Biochemist: The target is a putative MobA-related protein from Chloracidobacterium, possibly just one domain of it, and the binder is a nanobody.

Target sequence: MSVAPGRFPSAAILLAGGAARRMGGRPKLLLSIDGESLLQRAIRLARAVQAAPILVVLGGHAESYRAHLADADSGPDVQLIDNPQWAEGLGASLRCGVAALPPNRPPEATFFVLAPDQPLVSVTQLHRLQDALRDHPEATAAACDYAGTPGVPVLFRYVWRHRLLEAHGDIGARRYLQEYRHEVTTLPFPEGACDIDTDEDYAAFLRR

Starting nanobody: EVQLVESGGGLVQAGGSLRLSCVASGITLNNNINAWYRQPPGNERDWVATIYRELTFYADSVKGRFTVSRDNAKNTLYLQMNSLEPEDTATYYCWDLKNRIWGQGTLVTVSS

The two are predicted to dock like this:
Amino acid sequence: MSVAPGRFPSAAILLAGGAARRMGGRPKLLLSIDGESLLQRAIRLARAVQAAPILVVLGGHAESYRAHLADADSGPDVQLIDNPQWAEGLGASLRCGVAALPPNRPPEATFFVLAPDQPLVSVTQLHRLQDALRDHPEATAAACDYAGTPGVPVLFRYVWRHRLLEAHGDIGARRYLQEYRHEVTTLPFPEGACDIDTDEDYAAFLRR
Amino acid sequence: EVQLVESGGGLVQAGGSLRLSCVASGITLNNNINAWYRQPPGNERDWVATIYRELTFYADSVKGRFTVSRDNAKNTLYLQMNSLEPEDTATYYCWDLKNRIWGQGTLVTVSS
């Protein structure tokens, strides 16, 4: 009687479309931590929570990122998605990823949105997002909280798909999470405020 | 005391219509994610349709033929099924996400 509906694995959207202008236009997601690129790490995290499919949204460095990924980082679970409107901003990349989600899933099924430039995101934090939606069935999204501001990583129910398909320009996940805050449960994740945007950020991270 | 009770199932010929009802007691359906699922004989339970607030969502196999609705005053979820096909034969269940409960089901048999 209390058995949940048949499970779909969470899908995952990895936002890898930016130009990395604060890195002088270099492909920052190829930066290595502990022998693994930021991009490879993000795919590994999504695999560790058994996300399927894993949608990698590419943009300004699409050729570099495709060439970098080995056969082990690709496979039937990983799809590399080109966003021709990547220059519009983060909203276009989010829309592109959401449009590539499997369309015939119930709206209570879920998908992650991750940014690979957050090196302190862990499998534990992704599991905490899953637990948060399980523990708060009235919520439609679980987001990380950064001193009162919600942000990625986020776990959305598919009911969000129609909202996020309208994303464009500079309208990213945060704006939508704030607009619908009464449907969102949040988890403190101060470590996630650490992102790698500049050479200085990377050097400082390596000295940790 | 907390339950969902489906009704309106039965035998119908292909091309026919049925309207299913799901009456909730002990809980309120208002503003929740409520859904219809179906279990064909010998198969797993498949998603059919969902309503959330004013939004409705349908599996591809039923889109255009089925309509989900909710009457909050009567605390009742509905599924209008038109142009029924033999492949629609299943036990139909309503489901409430917030309280994680299923109804007991109502059998729909579509004969050719």

Where is the site?

Structural biologist: It spans the target's N-terminus, the loop from Asn104 to Glu108, and patches around Pro137, Val159 and Glu183. Numbering is sequential along each chain, not by an antibody scheme. All structures and binding effects here are computed, not measured. Each design is compared with the best so far, the incumbent.

Biochemist: Is Y52S with L97Y a gain-of-affinity pair?

Structural biologist: No, predicted affinity falls sharply. Originally, Tyr52 in CDR2 packs against target Thr140, Val159 and Glu183 and hydrogen-bonds to that glutamate, while Leu97 in CDR3 lies against target Arg157. The variant has no reliable pose, and either change could be responsible.

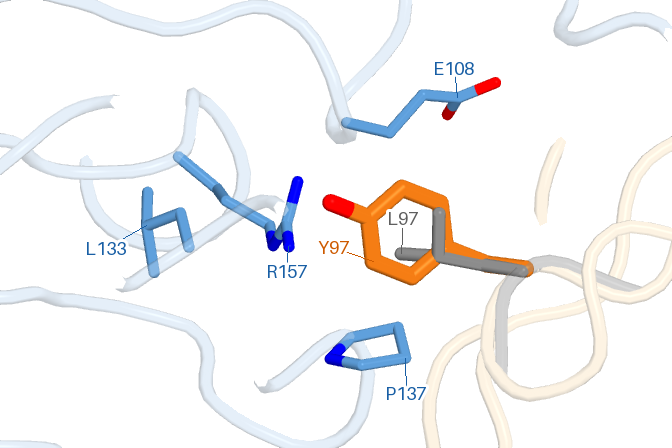
L97Y laid onto the earlier pose near target Glu108 and Arg157, with the old side chain gray, the new orange and target residues blue. Here and below, any dashes link polar atoms that lie close in one sampled model; the text follows the consensus of the predictions, so the two can differ.

Biochemist: Do Y52N and R100E undermine what the incumbent does well?

Structural biologist: Yes, severely, the prediction says, and no convincing complex forms. Asparagine lacks tyrosine's reach. CDR3's Arg100 packs on target Arg134 and donates a hydrogen bond to its backbone, which glutamate cannot do.

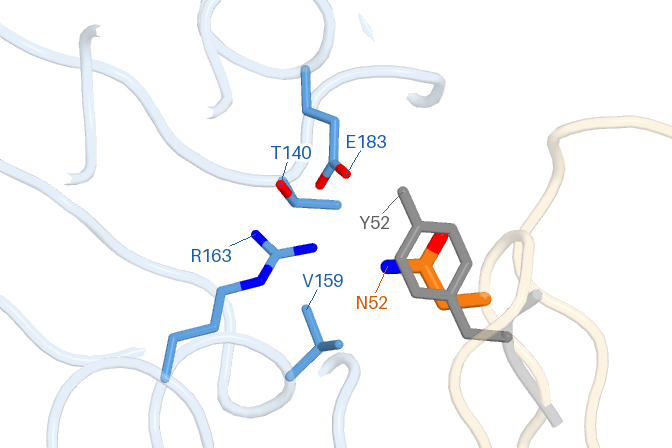
Y52N beside target Thr140, Val159 and Glu183.

Biochemist: What is your best estimate for A35T with K98F: stronger, weaker or preserved binding?

Structural biologist: Stronger, by this estimate. In CDR1, Ala35 only grazes target Glu108, whereas threonine hydrogen-bonds to it. In CDR3, Phe98 packs against target Pro137 and Glu138, which lysine hardly reaches; aromatic rings often sit well on proline. Either change may help, and both enter the new incumbent.

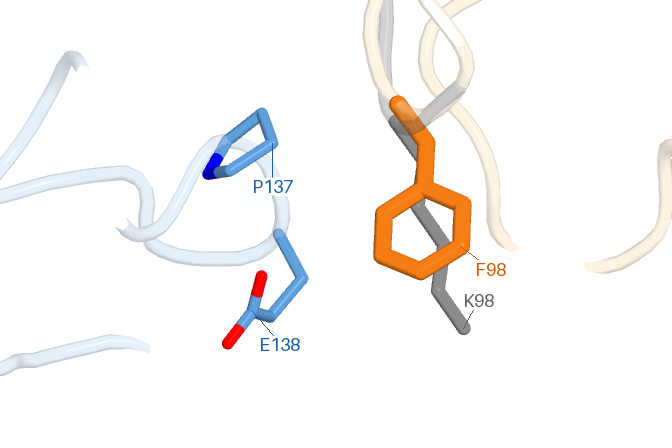
K98F beside target Pro137 and Glu138.

Biochemist: Do T50K and Y52R raise affinity?

Structural biologist: No, computed affinity drops steeply, with no trustworthy pose. CDR2's Thr50 rests on target Pro107, so two long, charged side chains probably fit poorly where a compact residue and a ring sat.

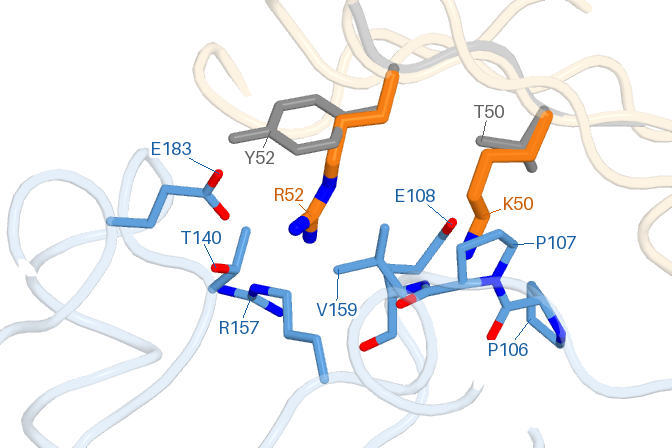
T50K and Y52R laid onto the earlier pose near target Pro107, Val159 and Glu183.

Biochemist: Does A59N with R100N undercut the incumbent?

Structural biologist: Yes, predicted binding is much weaker. In CDR2, Asn59 hydrogen-bonds to target Asn104, which alanine only brushes, and binder Trp95 gains packing on target Glu108. But Asn100 loses arginine's hold on target Arg134, and I infer that this outweighs the gains.

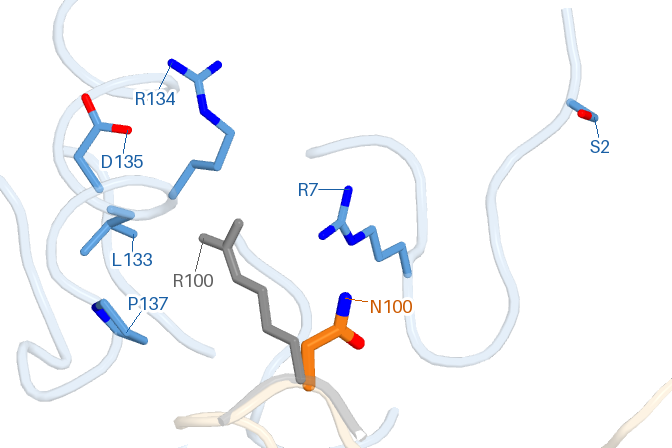
R100N near target Arg134 and Asp135.

Biochemist: How would you estimate Y52S alone?

Structural biologist: It greatly weakens binding, by this estimate, leaving no dependable pose. Serine keeps a hydroxyl, but presumably needs the ring to cover target Val159 and carry that hydroxyl out to Glu183.

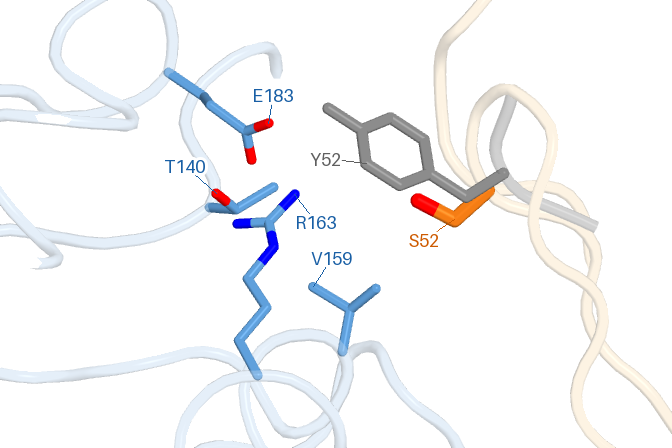
Y52S near target Thr140, Val159 and Glu183.

Biochemist: Is F57L a gain-of-affinity substitution?

Structural biologist: No, it reduces modelled affinity. Phe57 in CDR2 bridges target Pro107 and Val159; leucine reaches only the proline. Binder Leu55 picks up Val159 and Leu97 picks up target Glu108, but Tyr52 loses Val159 and Thr35 its hydrogen bond. The smaller side chain seems to unsettle its neighbours.

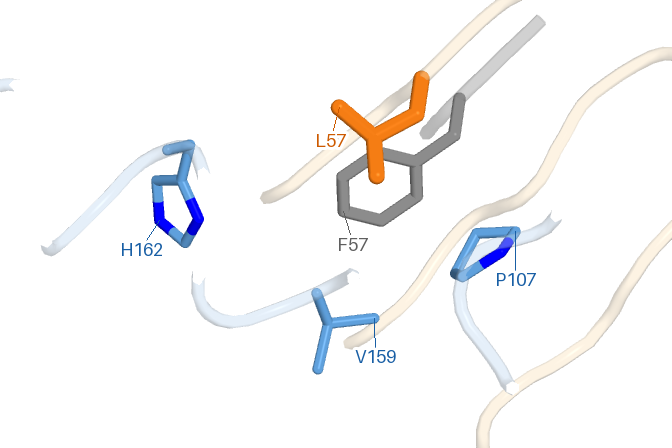
F57L beside target Pro107 and Val159.

Biochemist: Does R100K undermine the incumbent?

Structural biologist: No, it keeps pace in the prediction. Lysine preserves the hydrogen bond to target Arg134's backbone, while its packing shifts to Pro137. A long, positive donor apparently suffices, though the incumbent keeps arginine.

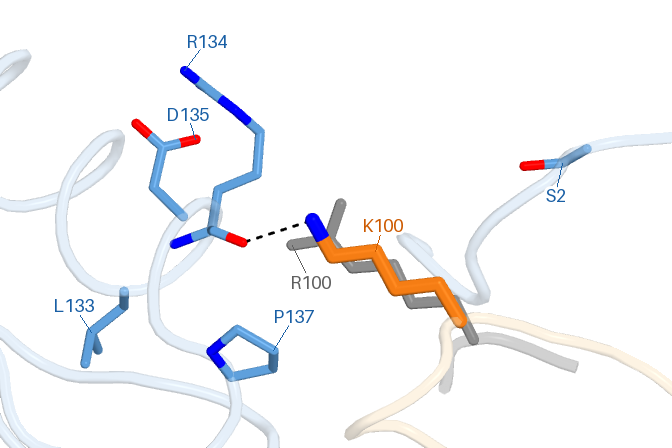
R100K beside target Arg134 and Pro137.

Biochemist: Would you expect T56L with F98R to strengthen, weaken or preserve binding?

Structural biologist: Preserve it, by this estimate. CDR2 position 56 makes no lasting contact with either side chain. Arg98 packs on target Glu138 but gives up Pro137, so the ring looks dispensable in this pairing. Neither change is kept.

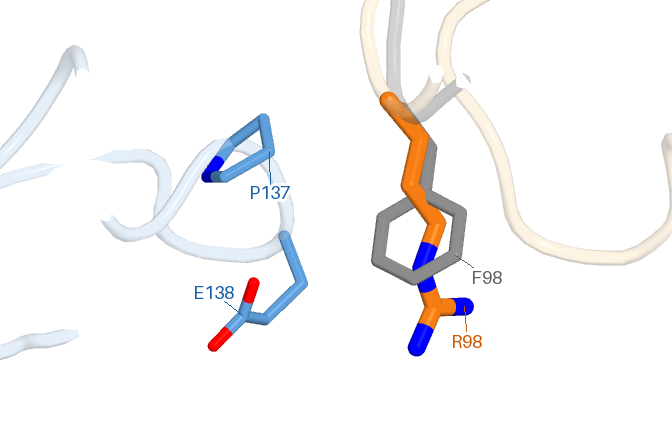
F98R beside target Pro137 and Glu138.

Biochemist: Does F57W improve affinity?

Structural biologist: No, predicted affinity falls a long way, and the pose becomes uncertain. Tryptophan may be too bulky for the space phenylalanine fills against target Pro107 and Val159.

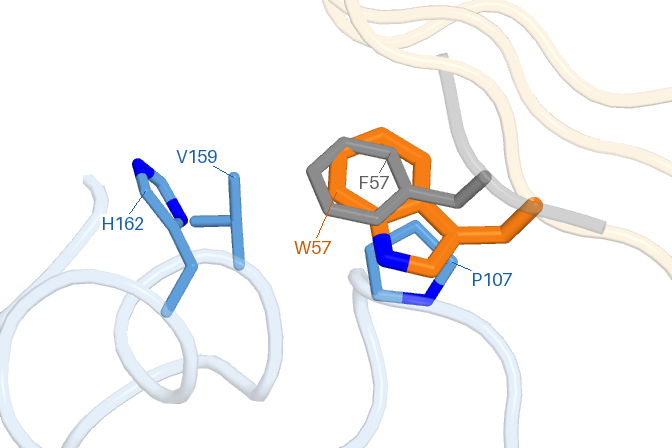
F57W near target Pro107 and Val159.

Biochemist: Does Y52R alone erode what the incumbent offers?

Structural biologist: Yes, heavily, as modelled. Arginine might seem a natural partner for target Glu183, but it hydrogen-bonds to the backbone of Glu138 instead, abandoning all of tyrosine's contacts. Binder Leu97 moves from target Arg157 to Pro137, and Arg100 sits near the like charge of target Arg134.

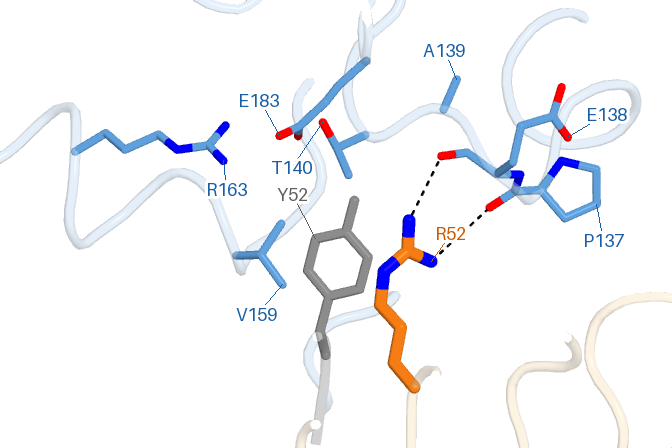
Y52R among target Glu138, Thr140, Val159 and Glu183.

Biochemist: What is your estimate for T35N?

Structural biologist: Much weaker binding is predicted, with no credible pose. Asparagine could in principle replace threonine's hydrogen bond to target Glu108, so size or geometry is the likely problem.

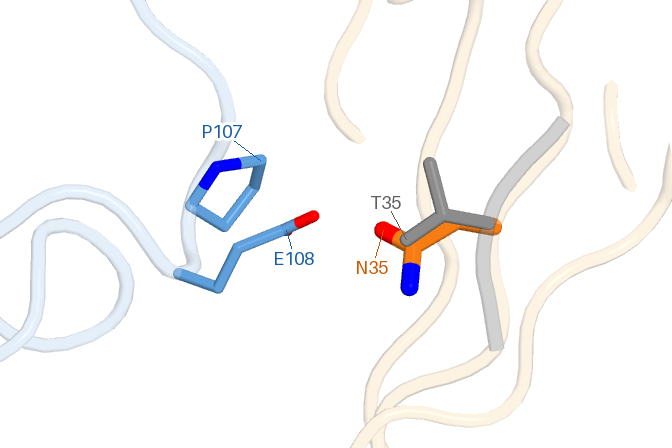
T35N near target Pro107 and Glu108.

Biochemist: Is L55E a gain-of-affinity substitution?

Structural biologist: Yes, predicted affinity improves. In the incumbent, CDR2's Leu55 only skims target Val159. Glutamate hydrogen-bonds to target His162, plausibly turning a loosely used hydrophobic position into a useful polar one. It joins the incumbent.

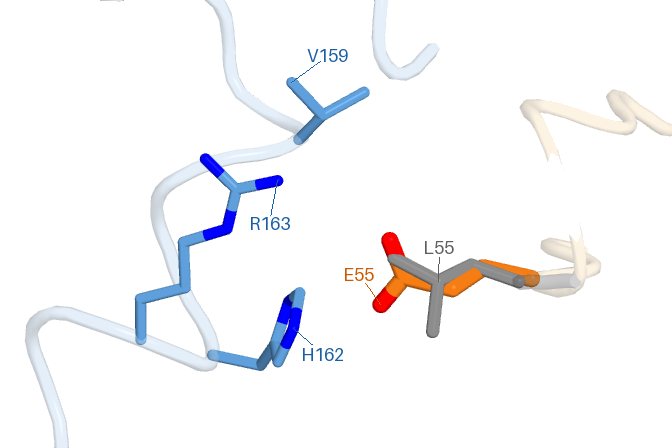
L55E beside target Val159, His162 and Arg163.

Biochemist: Does I33M undermine that design?

Structural biologist: No, it is predicted to build on it. Ile33 in CDR1 is at the edge of contact with target Glu108, Thr140 and Arg157. Methionine packs against Pro107, Glu108 and Val159, probably because its longer, unbranched chain reaches further. This change is carried forward too.

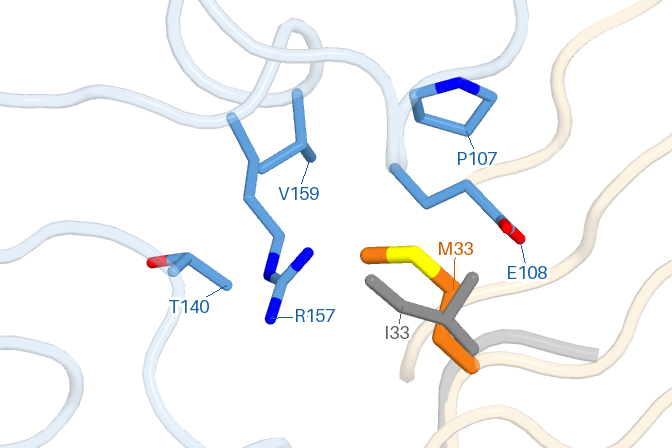
I33M among target Pro107, Glu108 and Val159.

Biochemist: Would T35D strengthen, weaken or preserve binding?

Structural biologist: It weakens it greatly, by this estimate. Thr35 now makes only marginal contact with target Glu108. Aspartate forms a salt bridge with target Arg105, but in a different pose. Repulsion from Glu108 may disfavor the original arrangement.

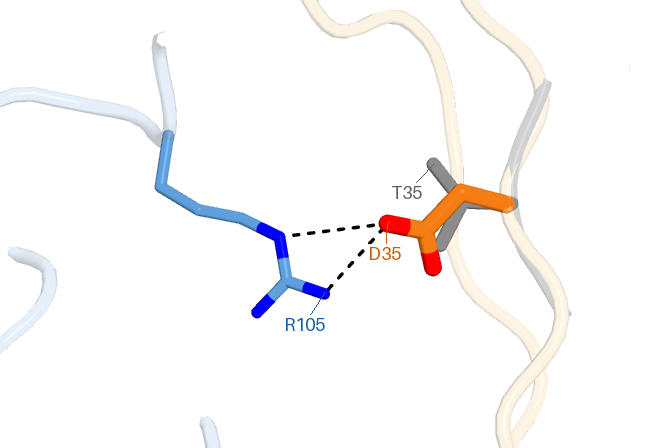
T35D beside target Arg105, with the old binder laid onto the new pose.

Biochemist: Do T50E and L97Y bring a gain in affinity?

Structural biologist: No, a large loss is predicted, and the complex has no well-defined pose. Glutamate puts charge where Thr50 meets target Pro107, and tyrosine adds bulk where Leu97 meets target Arg157. Neither change appears alone, so I can't apportion blame.

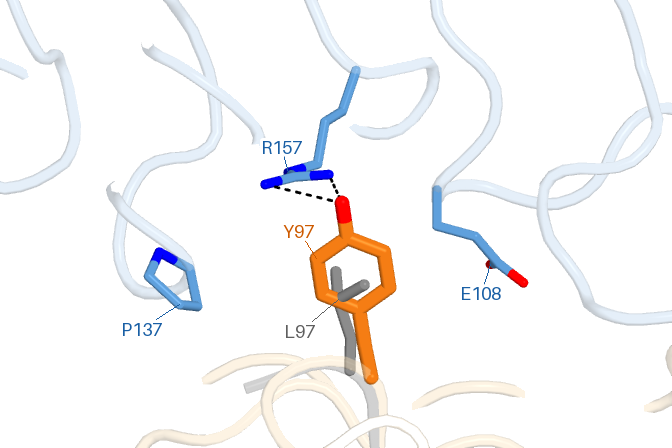
L97Y near target Glu108, Pro137 and Arg157.

Biochemist: Does F57Q with L97M compromise the incumbent?

Structural biologist: Yes, considerably, in the model. Gln57 keeps target Pro107 but loses Val159, as leucine did. Met97 trades target Arg157 for Glu108, and binder Trp95 gains target Pro5. Losing the bridging ring probably contributes, though Met97 may too.

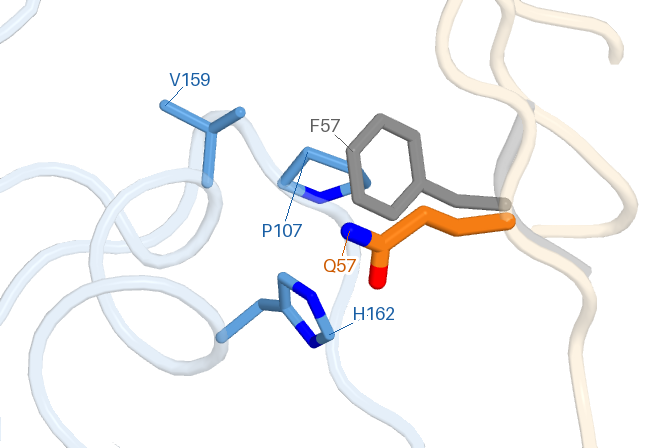
F57Q beside target Pro107 and Val159.

Biochemist: And your best estimate for F98Y?

Structural biologist: Binding is preserved, by this estimate. Tyrosine packs on target Pro137 and Glu138 just as phenylalanine does, with no evident benefit from its hydroxyl. Phe98 stays.

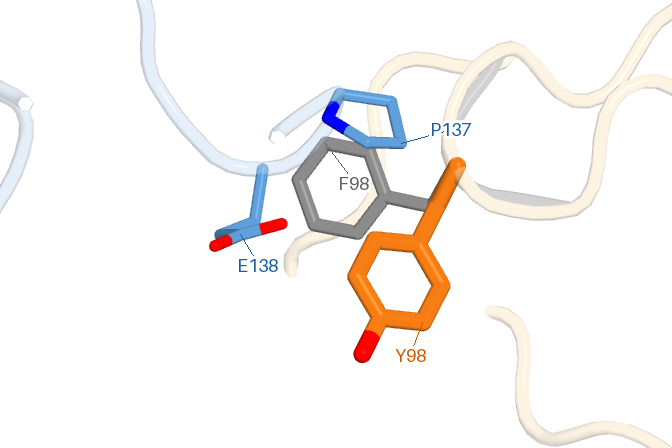
F98Y beside target Pro137 and Glu138.

Biochemist: Which design is best overall?

Structural biologist: The one carrying I33M, A35T, L55E and K98F. Its predicted binding is far better than the starting nanobody's, and its interface is confidently modelled.

Final nanobody: EVQLVESGGGLVQAGGSLRLSCVASGITLNNNMNTWYRQPPGNERDWVATIYREETFYADSVKGRFTVSRDNAKNTLYLQMNSLEPEDTATYYCWDLFNRIWGQGTLVTVSS

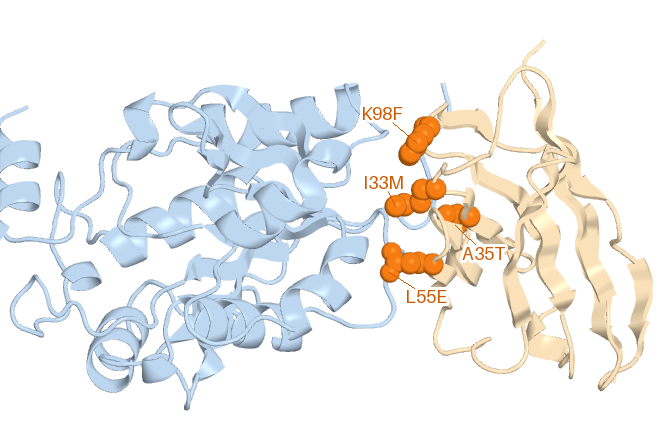
The final complex, with the target pale blue, the binder pale orange and side chains that differ from the start as orange spheres.

Biochemist: So what does this target want from a binder?

Structural biologist: The predictions favor well-fitted cover over target Pro107 and Val159: methionine at binder position 33, phenylalanine at 57, and tyrosine at 52, which also hydrogen-bonds to target Glu183. They favor arginine or lysine at 100 for the backbone of target Arg134. Position 98 accepts either phenylalanine or tyrosine, and apparently arginine. Threonine at 35 and glutamate at 55 belong to the best design, although their hydrogen bonds do not persist in its model.

Unchanged binder residues supply the rest. Framework Tyr37 and Trp102 meet the target's N-terminus, while Trp47 and Asp60 hold the loop beginning at Asn104. Trp95 hydrogen-bonds to target Glu108, and Arg53 forms a salt bridge with target Glu183.

The predictions argue against serine or arginine at 52, smaller or larger residues at 57, and asparagine or aspartate at 35. Charging Thr50, replacing Leu97 and putting asparagine or glutamate at 100 also look risky, though those changes appear only in pairs.